Editing a minibinder against a CorA family transporter

The target is a CorA family divalent cation transporter from Bacillaceae, possibly a single domain of it.

Target sequence: MIHTIAVTKDQQVLHDISIQELVDSKISWYWVDFHSPTEEETQLLYTFFNFHPLSIEDCLHFFQRPKVDFYEDYNFYVLHTINPQTLLAEEVDIFFGKNFIVSSPEE

Starting binder sequence: RRSRELADALRERLLLAFRIPLEDGGPVEVFIFGYDEEAERRVREAAERDGWYALVRPERGLIFAFRVRR

A model of the two together, with the target as the first chain:
Amino acid sequence: MIHTIAVTKDQQVLHDISIQELVDSKISWYWVDFHSPTEEETQLLYTFFNFHPLSIEDCLHFFQRPKVDFYEDYNFYVLHTINPQTLLAEEVDIFFGKNFIVSSPEE
Amino acid sequence: RRSRELADALRERLLLAFRIPLEDGGPVEVFIFGYDEEAERRVREAAERDGWYALVRPERGLIFAFRVRR
């Protein structure tokens, strides 16, 4: 499941628009949340977003220590939270760019 | 001011804060909080009254909140 939120240049907030609509010139900022994504959906990290393969590998495959990696067009953050029911650590991966945030949760 | 109030109210839960200047408006303020029930309640109230947008993910221990400031 991918959730999208976008802000237009005239300050309207749009919900659940398609990935392809995010490139429209009316969009000034967007947020994409990957919530239990399919394999097909995760390919967007490579193909649509063109994120660095090392940050995608960290995001999809391994529990990482908290960190920040700096890239030319975005920063990659790894955060930890505590699941309040299990008391176990959860990882959150965030790609933060000039006009976007992409959040990609581990399962 | 108003974004600071939410961040101040939940400061012990605040994981990241971003301020994103936009050329044609903005800025967008984004906060990422660690989940608890009180944080969820406060963020939902802010969404109802103060123009915040929220994604609440209890199973991941997170709340995402953002607002466009005019």
């Amino acid at each position: 499941m991918i959730h999208t939120i976008a802000v237009t240049k005239d300050q309207q907030v749009l919900h659940d628009i398609s990935i392809q609509e995010l490139v429209d010139s009316k969009i000034s900022w967007y947020w994409v949340d990957f919530h239990s994504p399919t394999e097909e959906e995760t390919q967007l990290l490579y193909t649509f977003f063109n994120f660095h393969p090392l940050s995608i590998e960290d995001c999809l495959h391994f529990f990482q220590r908290p960190k920040v990696d700096f890239y030319e067009d975005y920063n990659f953050y790894v955060l930890h939270t505590i699941n309040p029911q299990t008391l176990l650590a959860e990882e959150v991966d965030i790609f933060f760019g000039k006009n976007f945030i992409v959040s990609s949760p581990e399962e | 001011r108003r974004s600071r109030e939410l961040a101040d109210a939940l400061r012990e839960r605040l994981l990241l804060a971003f301020r994103i200047p936009l050329e044609d408006g903005g800025p967008v303020e984004v906060f990422i909080f660690g989940y608890d029930e009180e944080a969820e309640r406060r963020v939902r109230e802010a969404a109802e009254r103060d123009g915040w947008y929220a994604l609440v993910r209890p199973e991941r221990g997170l709340i995402f909140a953002f607002r466009v400031r005019r």

Every structure and outcome described here reflects a computational prediction of the interface, and none comes from an experiment.

The first step makes the edits R57W and E59F in the starting binder, and predicted affinity falls. Arg57, on the binder's third strand, originally forms a salt bridge with target Asp33, while Glu59, in the following loop, hydrogen-bonds to target His35. The variant cannot be placed reliably. Losing these polar pairings is a plausible cause, though the two edits cannot be separated.

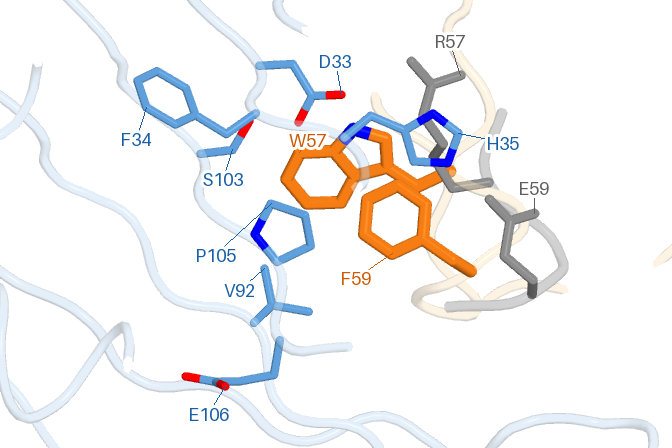
R57W and E59F, overlaid on the earlier pose near target Asp33 and His35, with old side chains gray, new ones orange and target residues blue. Here and below, any dashes link polar atoms that lie close in one sampled model; the text follows the consensus of the predictions, so the two can differ.

With I20W, on the first strand, predicted affinity rises. Binder Ile20 touches target Trp29 and Phe96. The larger indole keeps both, extends to target Asn99, Phe100 and Ile101, and the new residue hydrogen-bonds to the target backbone at Gly97 and Lys98. Tryptophan probably suits this site because it combines a broad nonpolar face with a hydrogen bond donor. This variant becomes the current lead.

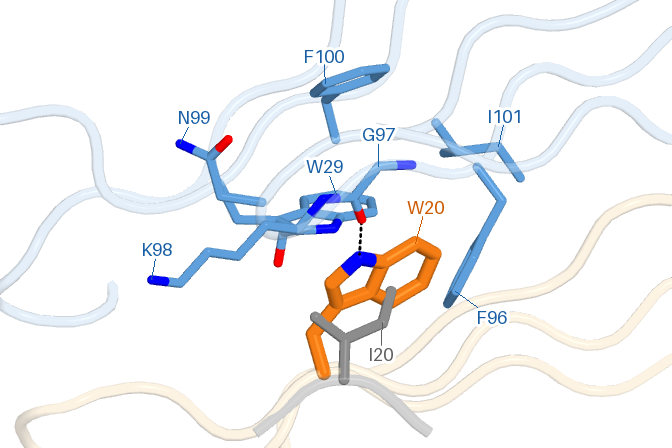
I20W beside target Trp29 and the stretch from Phe96 to Ile101.

Pairing W20F with the loop edit R60N leaves predicted affinity about the same, and neither is retained. Binder Phe20 still meets target Trp29, Phe96 and Ile101, but lacks tryptophan's hydrogen bonds. Binder Asn60 preserves the backbone hydrogen bond to target Thr81. A smaller aromatic ring may be adequate, or the loop edit may offset its cost.

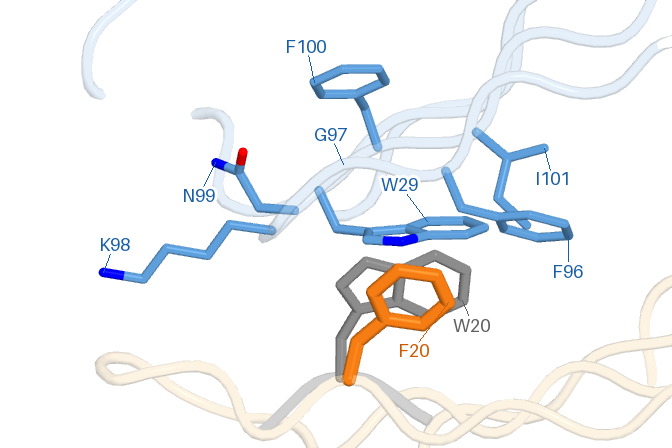
W20F with target Trp29, Phe96, Lys98 and Ile101.

R69Y, near the binder's C terminus, makes no appreciable difference to predicted affinity and is set aside. Binder Arg69 only grazes target Gln11, whereas Tyr69 forms a backbone hydrogen bond to it. Such a bond does not require an aromatic ring, which suggests that the side chain matters little here.

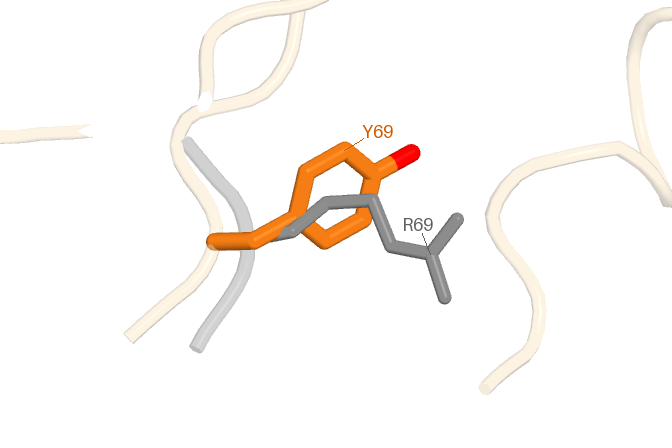
R69Y, with no target residue near enough to be drawn.

The variant carrying F18V and L62E is expected to be a weaker binder. On the first strand, binder Phe18 lies against target Tyr77, Phe96 and Ile101, of which valine reaches only Phe96. On the fourth, binder Leu62 rests on target Thr81 and Val92, which glutamate hardly reaches. Both edits reduce nonpolar contact, so either could be responsible.

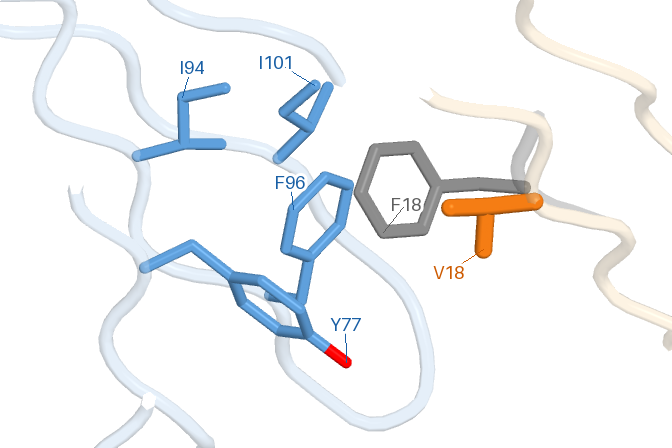
F18V among target Tyr77, Ile94, Phe96 and Ile101.

The next step tests L16R, and predicted affinity falls sharply. In the current lead, first-strand Leu16 sits against target Leu79; with arginine, no dependable binding arrangement emerges. The likely difficulty is burying a charged group against a hydrophobic side chain that cannot compensate for its lost water.

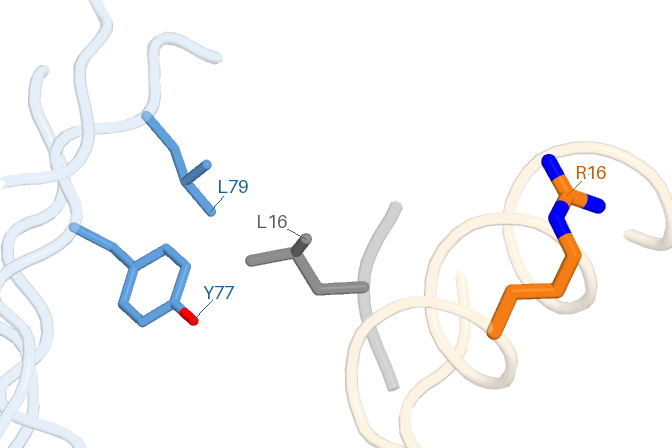
L16R, superimposed on the earlier pose beside target Tyr77 and Leu79.

When W20I is combined with V68I, predicted affinity falls. Binder residue 20 retreats to target Trp29 and Phe96, giving up its wider contacts and hydrogen bonds. On the fourth strand, binder Ile68 keeps valine's contact with target Val7 but loses target Gln11. The result agrees with the earlier benefit of tryptophan, although V68I may also contribute.

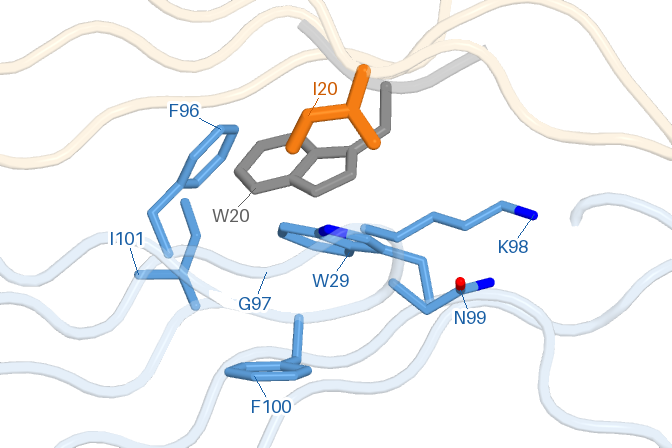
W20I against target Trp29 and residues Phe96 to Ile101.

L22E, in the loop after the first strand, gives what is expected to be a weaker binder. Binder Leu22 only brushes target Val7, Ser28 and Trp29, and glutamate finds no lasting partner. Elsewhere, binder Pro27 gains contact with target Trp29 as binder Val28 loses it. The charge may therefore act indirectly, by changing how the loop sits.

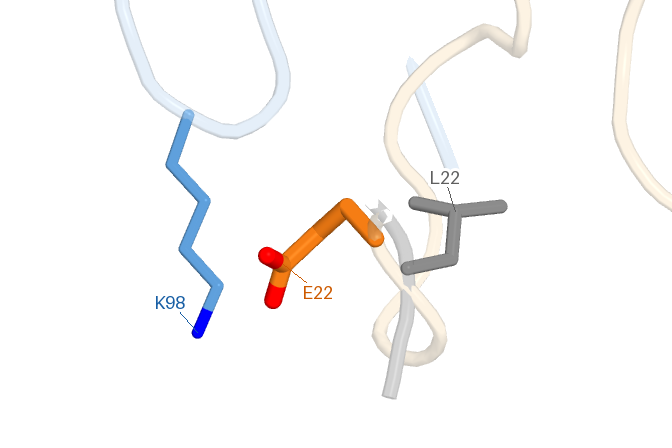
L22E near target Lys98, with the old binder overlaid on the new pose.

Together, L15V and V28L make predicted affinity fall steeply. First-strand Leu15 of the binder has only marginal contact with target Thr81, while second-strand Val28 lies against target Trp29. The variant's placement is too uncertain to show new contacts. Leucine might fit poorly where the shorter valine sits, but this step cannot assign the loss to one edit.

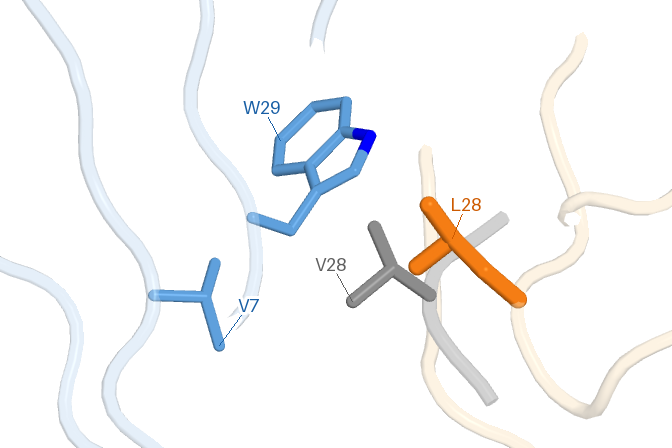
V28L next to target Val7 and Trp29.

With L16V and V28Y, the design is expected to be a much weaker binder. The edits alter the residues facing target Leu79 and Trp29, respectively, and the complex is no longer modelled with confidence. Valine may be too short at the first site, or tyrosine too bulky at the second.

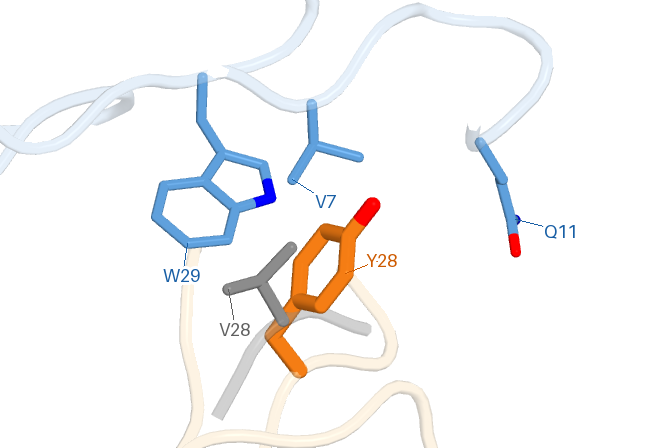
V28Y with target Val7, Gln11 and Trp29.

F18L and Y53M come next, and predicted affinity falls. In the current lead, Phe18 meets target Tyr77, Phe96 and Ile101, and third-strand Tyr53 covers target Val13 and His15. Both replacements remain hydrophobic but give up a flat ring. Shape may matter at either site, though no trustworthy pose is available to confirm it.

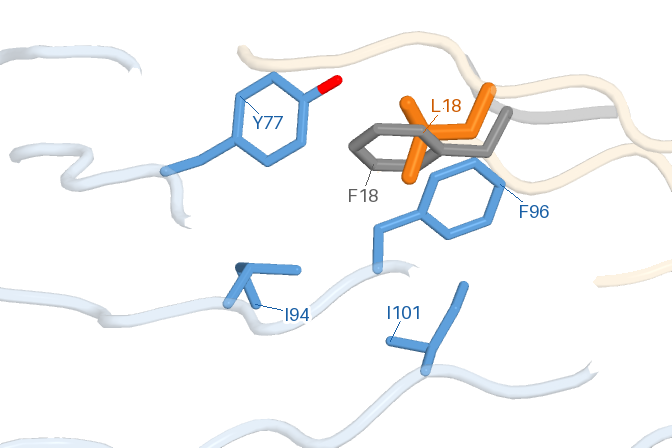
F18L surrounded by target Tyr77, Ile94, Phe96 and Ile101.

Combining V28L with R60L brings a large fall in predicted affinity. Binder Arg60 touches target Val92 and makes hydrogen bonds involving target Thr81 and the backbone of Glu106; leucine has no polar side chain to offer this region. The new contacts cannot be determined. Both variants containing V28L fare badly, which casts suspicion on that edit beside target Trp29 without isolating it.

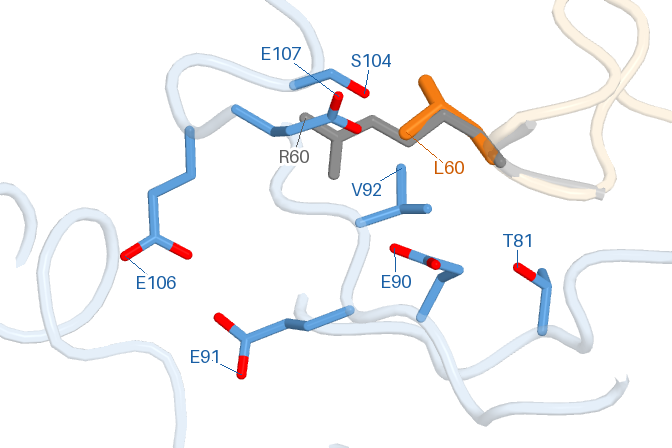
R60L, placed on the earlier pose near target Thr81, Glu90, Val92 and Glu106.

With Y53H and F66M, predicted affinity rises. Binder His53 keeps tyrosine's contacts with target Val13 and His15 and adds a hydrogen bond to the latter. On the fourth strand, binder Met66 stays against target Trp29 and Trp31 but loses target Ile5. Binder Asp24 and Gly25 also gain backbone hydrogen bonds to target Ser28 and Lys9, respectively. The added bonds may explain the gain, but neither edit can claim it alone. Both enter the current lead.

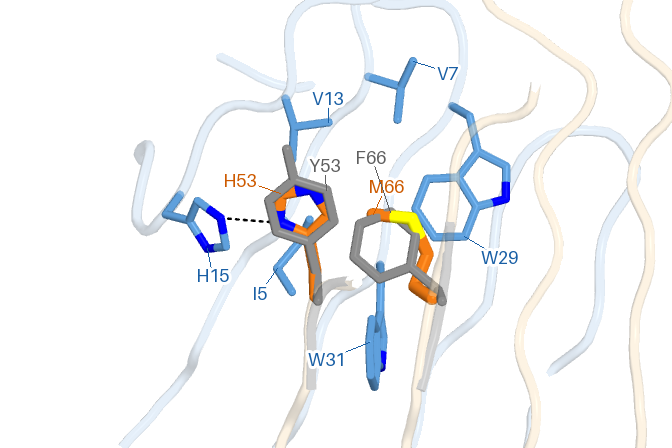
F66M and Y53H with target Ile5, Val13, His15, Trp29 and Trp31.

After the loop edits E59D and R69L, predicted affinity holds steady, and the current lead is unchanged. Their backbone hydrogen bonds, to target Asn83 and Gln11 respectively, survive the exchange of side chains. Binder Asp59 lies close to the like charge of target Glu106, with no evident net penalty.

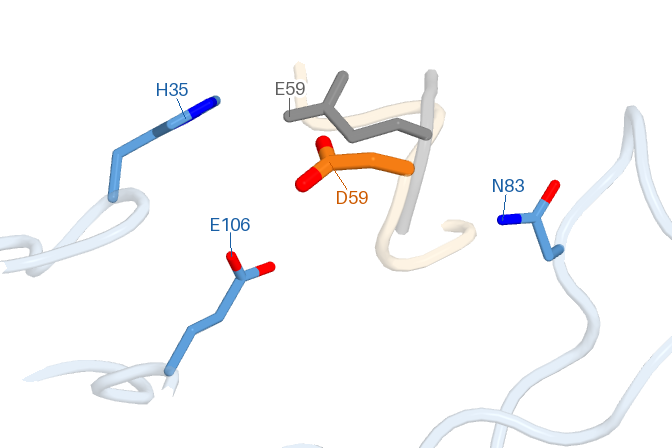
E59D near target His35, Asn83 and Glu106.

R57M alone is expected to give a far weaker binder. Methionine cannot reproduce arginine's salt bridge with target Asp33, and it scarcely touches that residue or target His35. Binder Arg60 switches from target Glu90 to Asp33, evidently without making up the loss, and binder Asp24 and Gly25 lose their backbone hydrogen bonds. This single edit points to the importance of a positive charge at position 57.

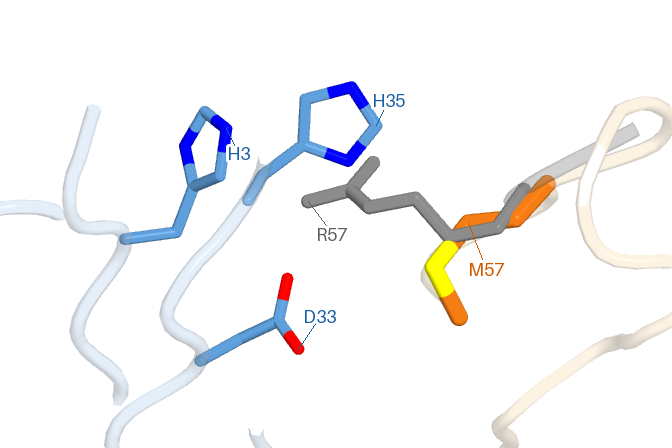
R57M beside target His3, Asp33 and His35.

W20I with L62V leaves predicted affinity roughly level, so the pair is not adopted. Binder Ile20 again reaches only target Trp29 and Phe96, and binder Val62 keeps target Val92 but loses Thr81. Meanwhile, binder Leu15 and Leu16 gain contacts with target Leu79 and Tyr77, respectively. These gains may balance the loss of tryptophan.

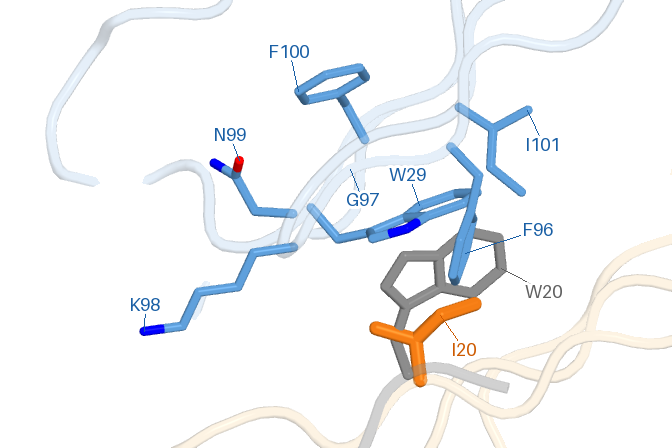
W20I facing target Trp29, Phe96, Gly97 and Ile101.

The combination of F31Y and L62V is expected to be a stronger binder and becomes the current lead. Binder residue 31, on the second strand, has no persistent target contact with either side chain, and Val62 again touches only target Val92. These local contacts do not explain the gain. Binder Leu16 and Ile32 newly meet target Tyr77 and Leu79, respectively, so the sheet may settle more favorably, though neither edit is tested alone.

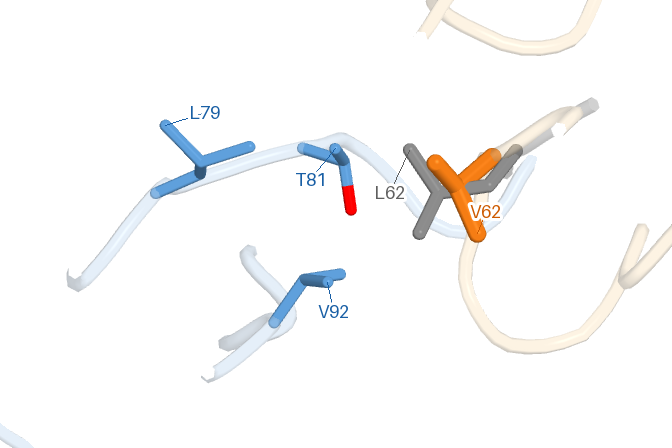
L62V with target Leu79, Thr81 and Val92.

On introducing W20M and M66G, predicted affinity falls substantially. Binder Met20 retains target Trp29, Phe96 and Ile101, but loses Asn99, Phe100 and the hydrogen bond to Gly97. Binder Gly66, lacking a side chain, gives up methionine's contacts with target Val13, Trp29 and Trp31. Glycine may also loosen the strand, compounding the loss of contact at both sites.

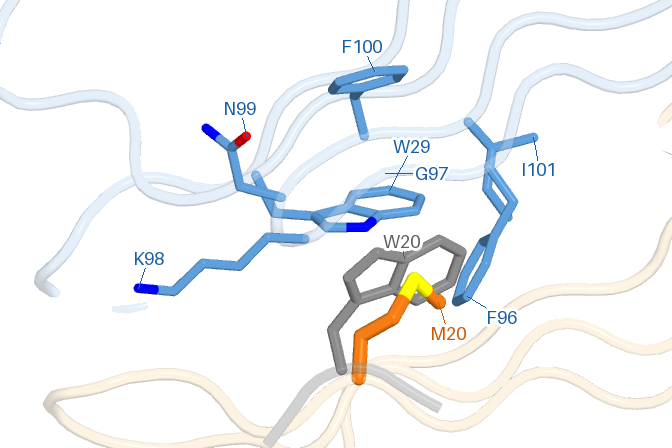
W20M alongside target Trp29 and residues Phe96 to Ile101.

G26L and A54P yield a design expected to be a much weaker binder. Binder Gly26, in a loop, makes a backbone hydrogen bond to target Gln11, whereas leucine merely skims target Trp29, Phe96 and Lys98. Binder Trp20 also loses its hold on target Trp29, Gly97 and Asn99. Binder position 54 has no stable target contact before or after. Proline there could distort the third strand, while leucine could deny the loop a shape that glycine allows.

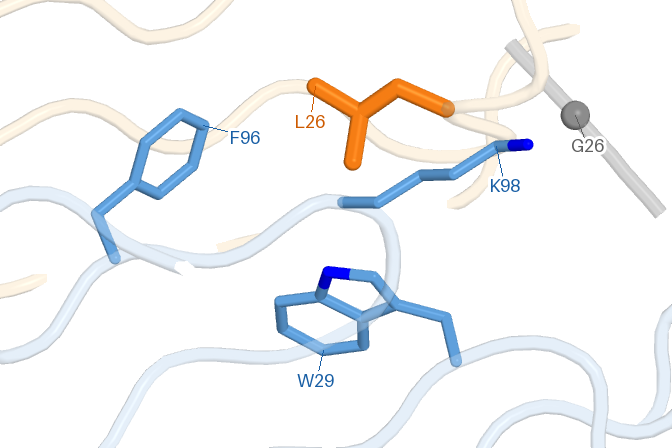
G26L near target Trp29, Phe96 and Lys98, with the old binder superimposed on the new pose.

The best design overall carries I20W, F31Y, Y53H, L62V and F66M. It is expected to be a far stronger binder than the starting design, and its interface is modelled with confidence.

Final binder sequence: RRSRELADALRERLLLAFRWPLEDGGPVEVYIFGYDEEAERRVREAAERDGWHALVRPERGVIFAMRVRR

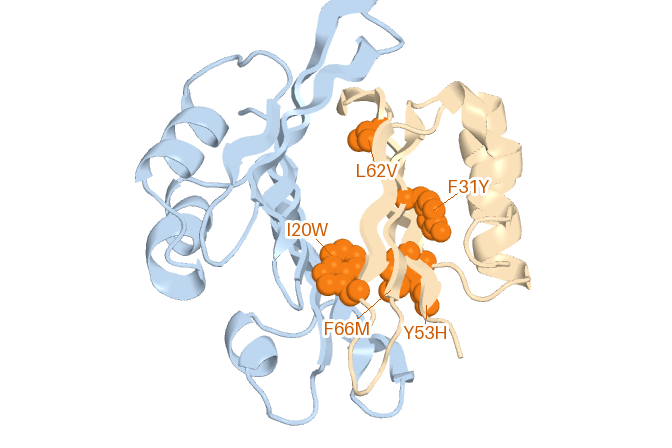
The final complex, with the target pale blue, the binder pale orange and side chains that differ from the start as orange spheres.

Against this target, the predictions favor a binder sheet whose hydrophobic face covers the target's strands, supported by specific polar pairings. The clearest preferences come from single edits: tryptophan at binder position 20, spanning target Trp29 and the Phe96 to Ile101 segment; arginine at 57, opposite target Asp33; and a nonpolar residue such as leucine at 16, against target Leu79.

Paired edits give more tentative support to phenylalanine at binder position 18, between target Tyr77 and Phe96, and compact valine at 28, beside target Trp29. Histidine at 53, bonded to target His15, is favored together with methionine at 66, which covers target Trp29 and Trp31. Valine at 62, against target Val92, is favored together with tyrosine at 31. Binder position 69, which interacts through its backbone, appears tolerant.

The predictions disfavor removing the charge at binder position 57, adding a positive charge at 16, or placing glutamate at 22 and possibly 62. They also caution against larger side chains at 28, smaller aliphatic ones at 18, and edits likely to disturb the backbone, such as glycine or proline within a strand or a bulky replacement for Gly26.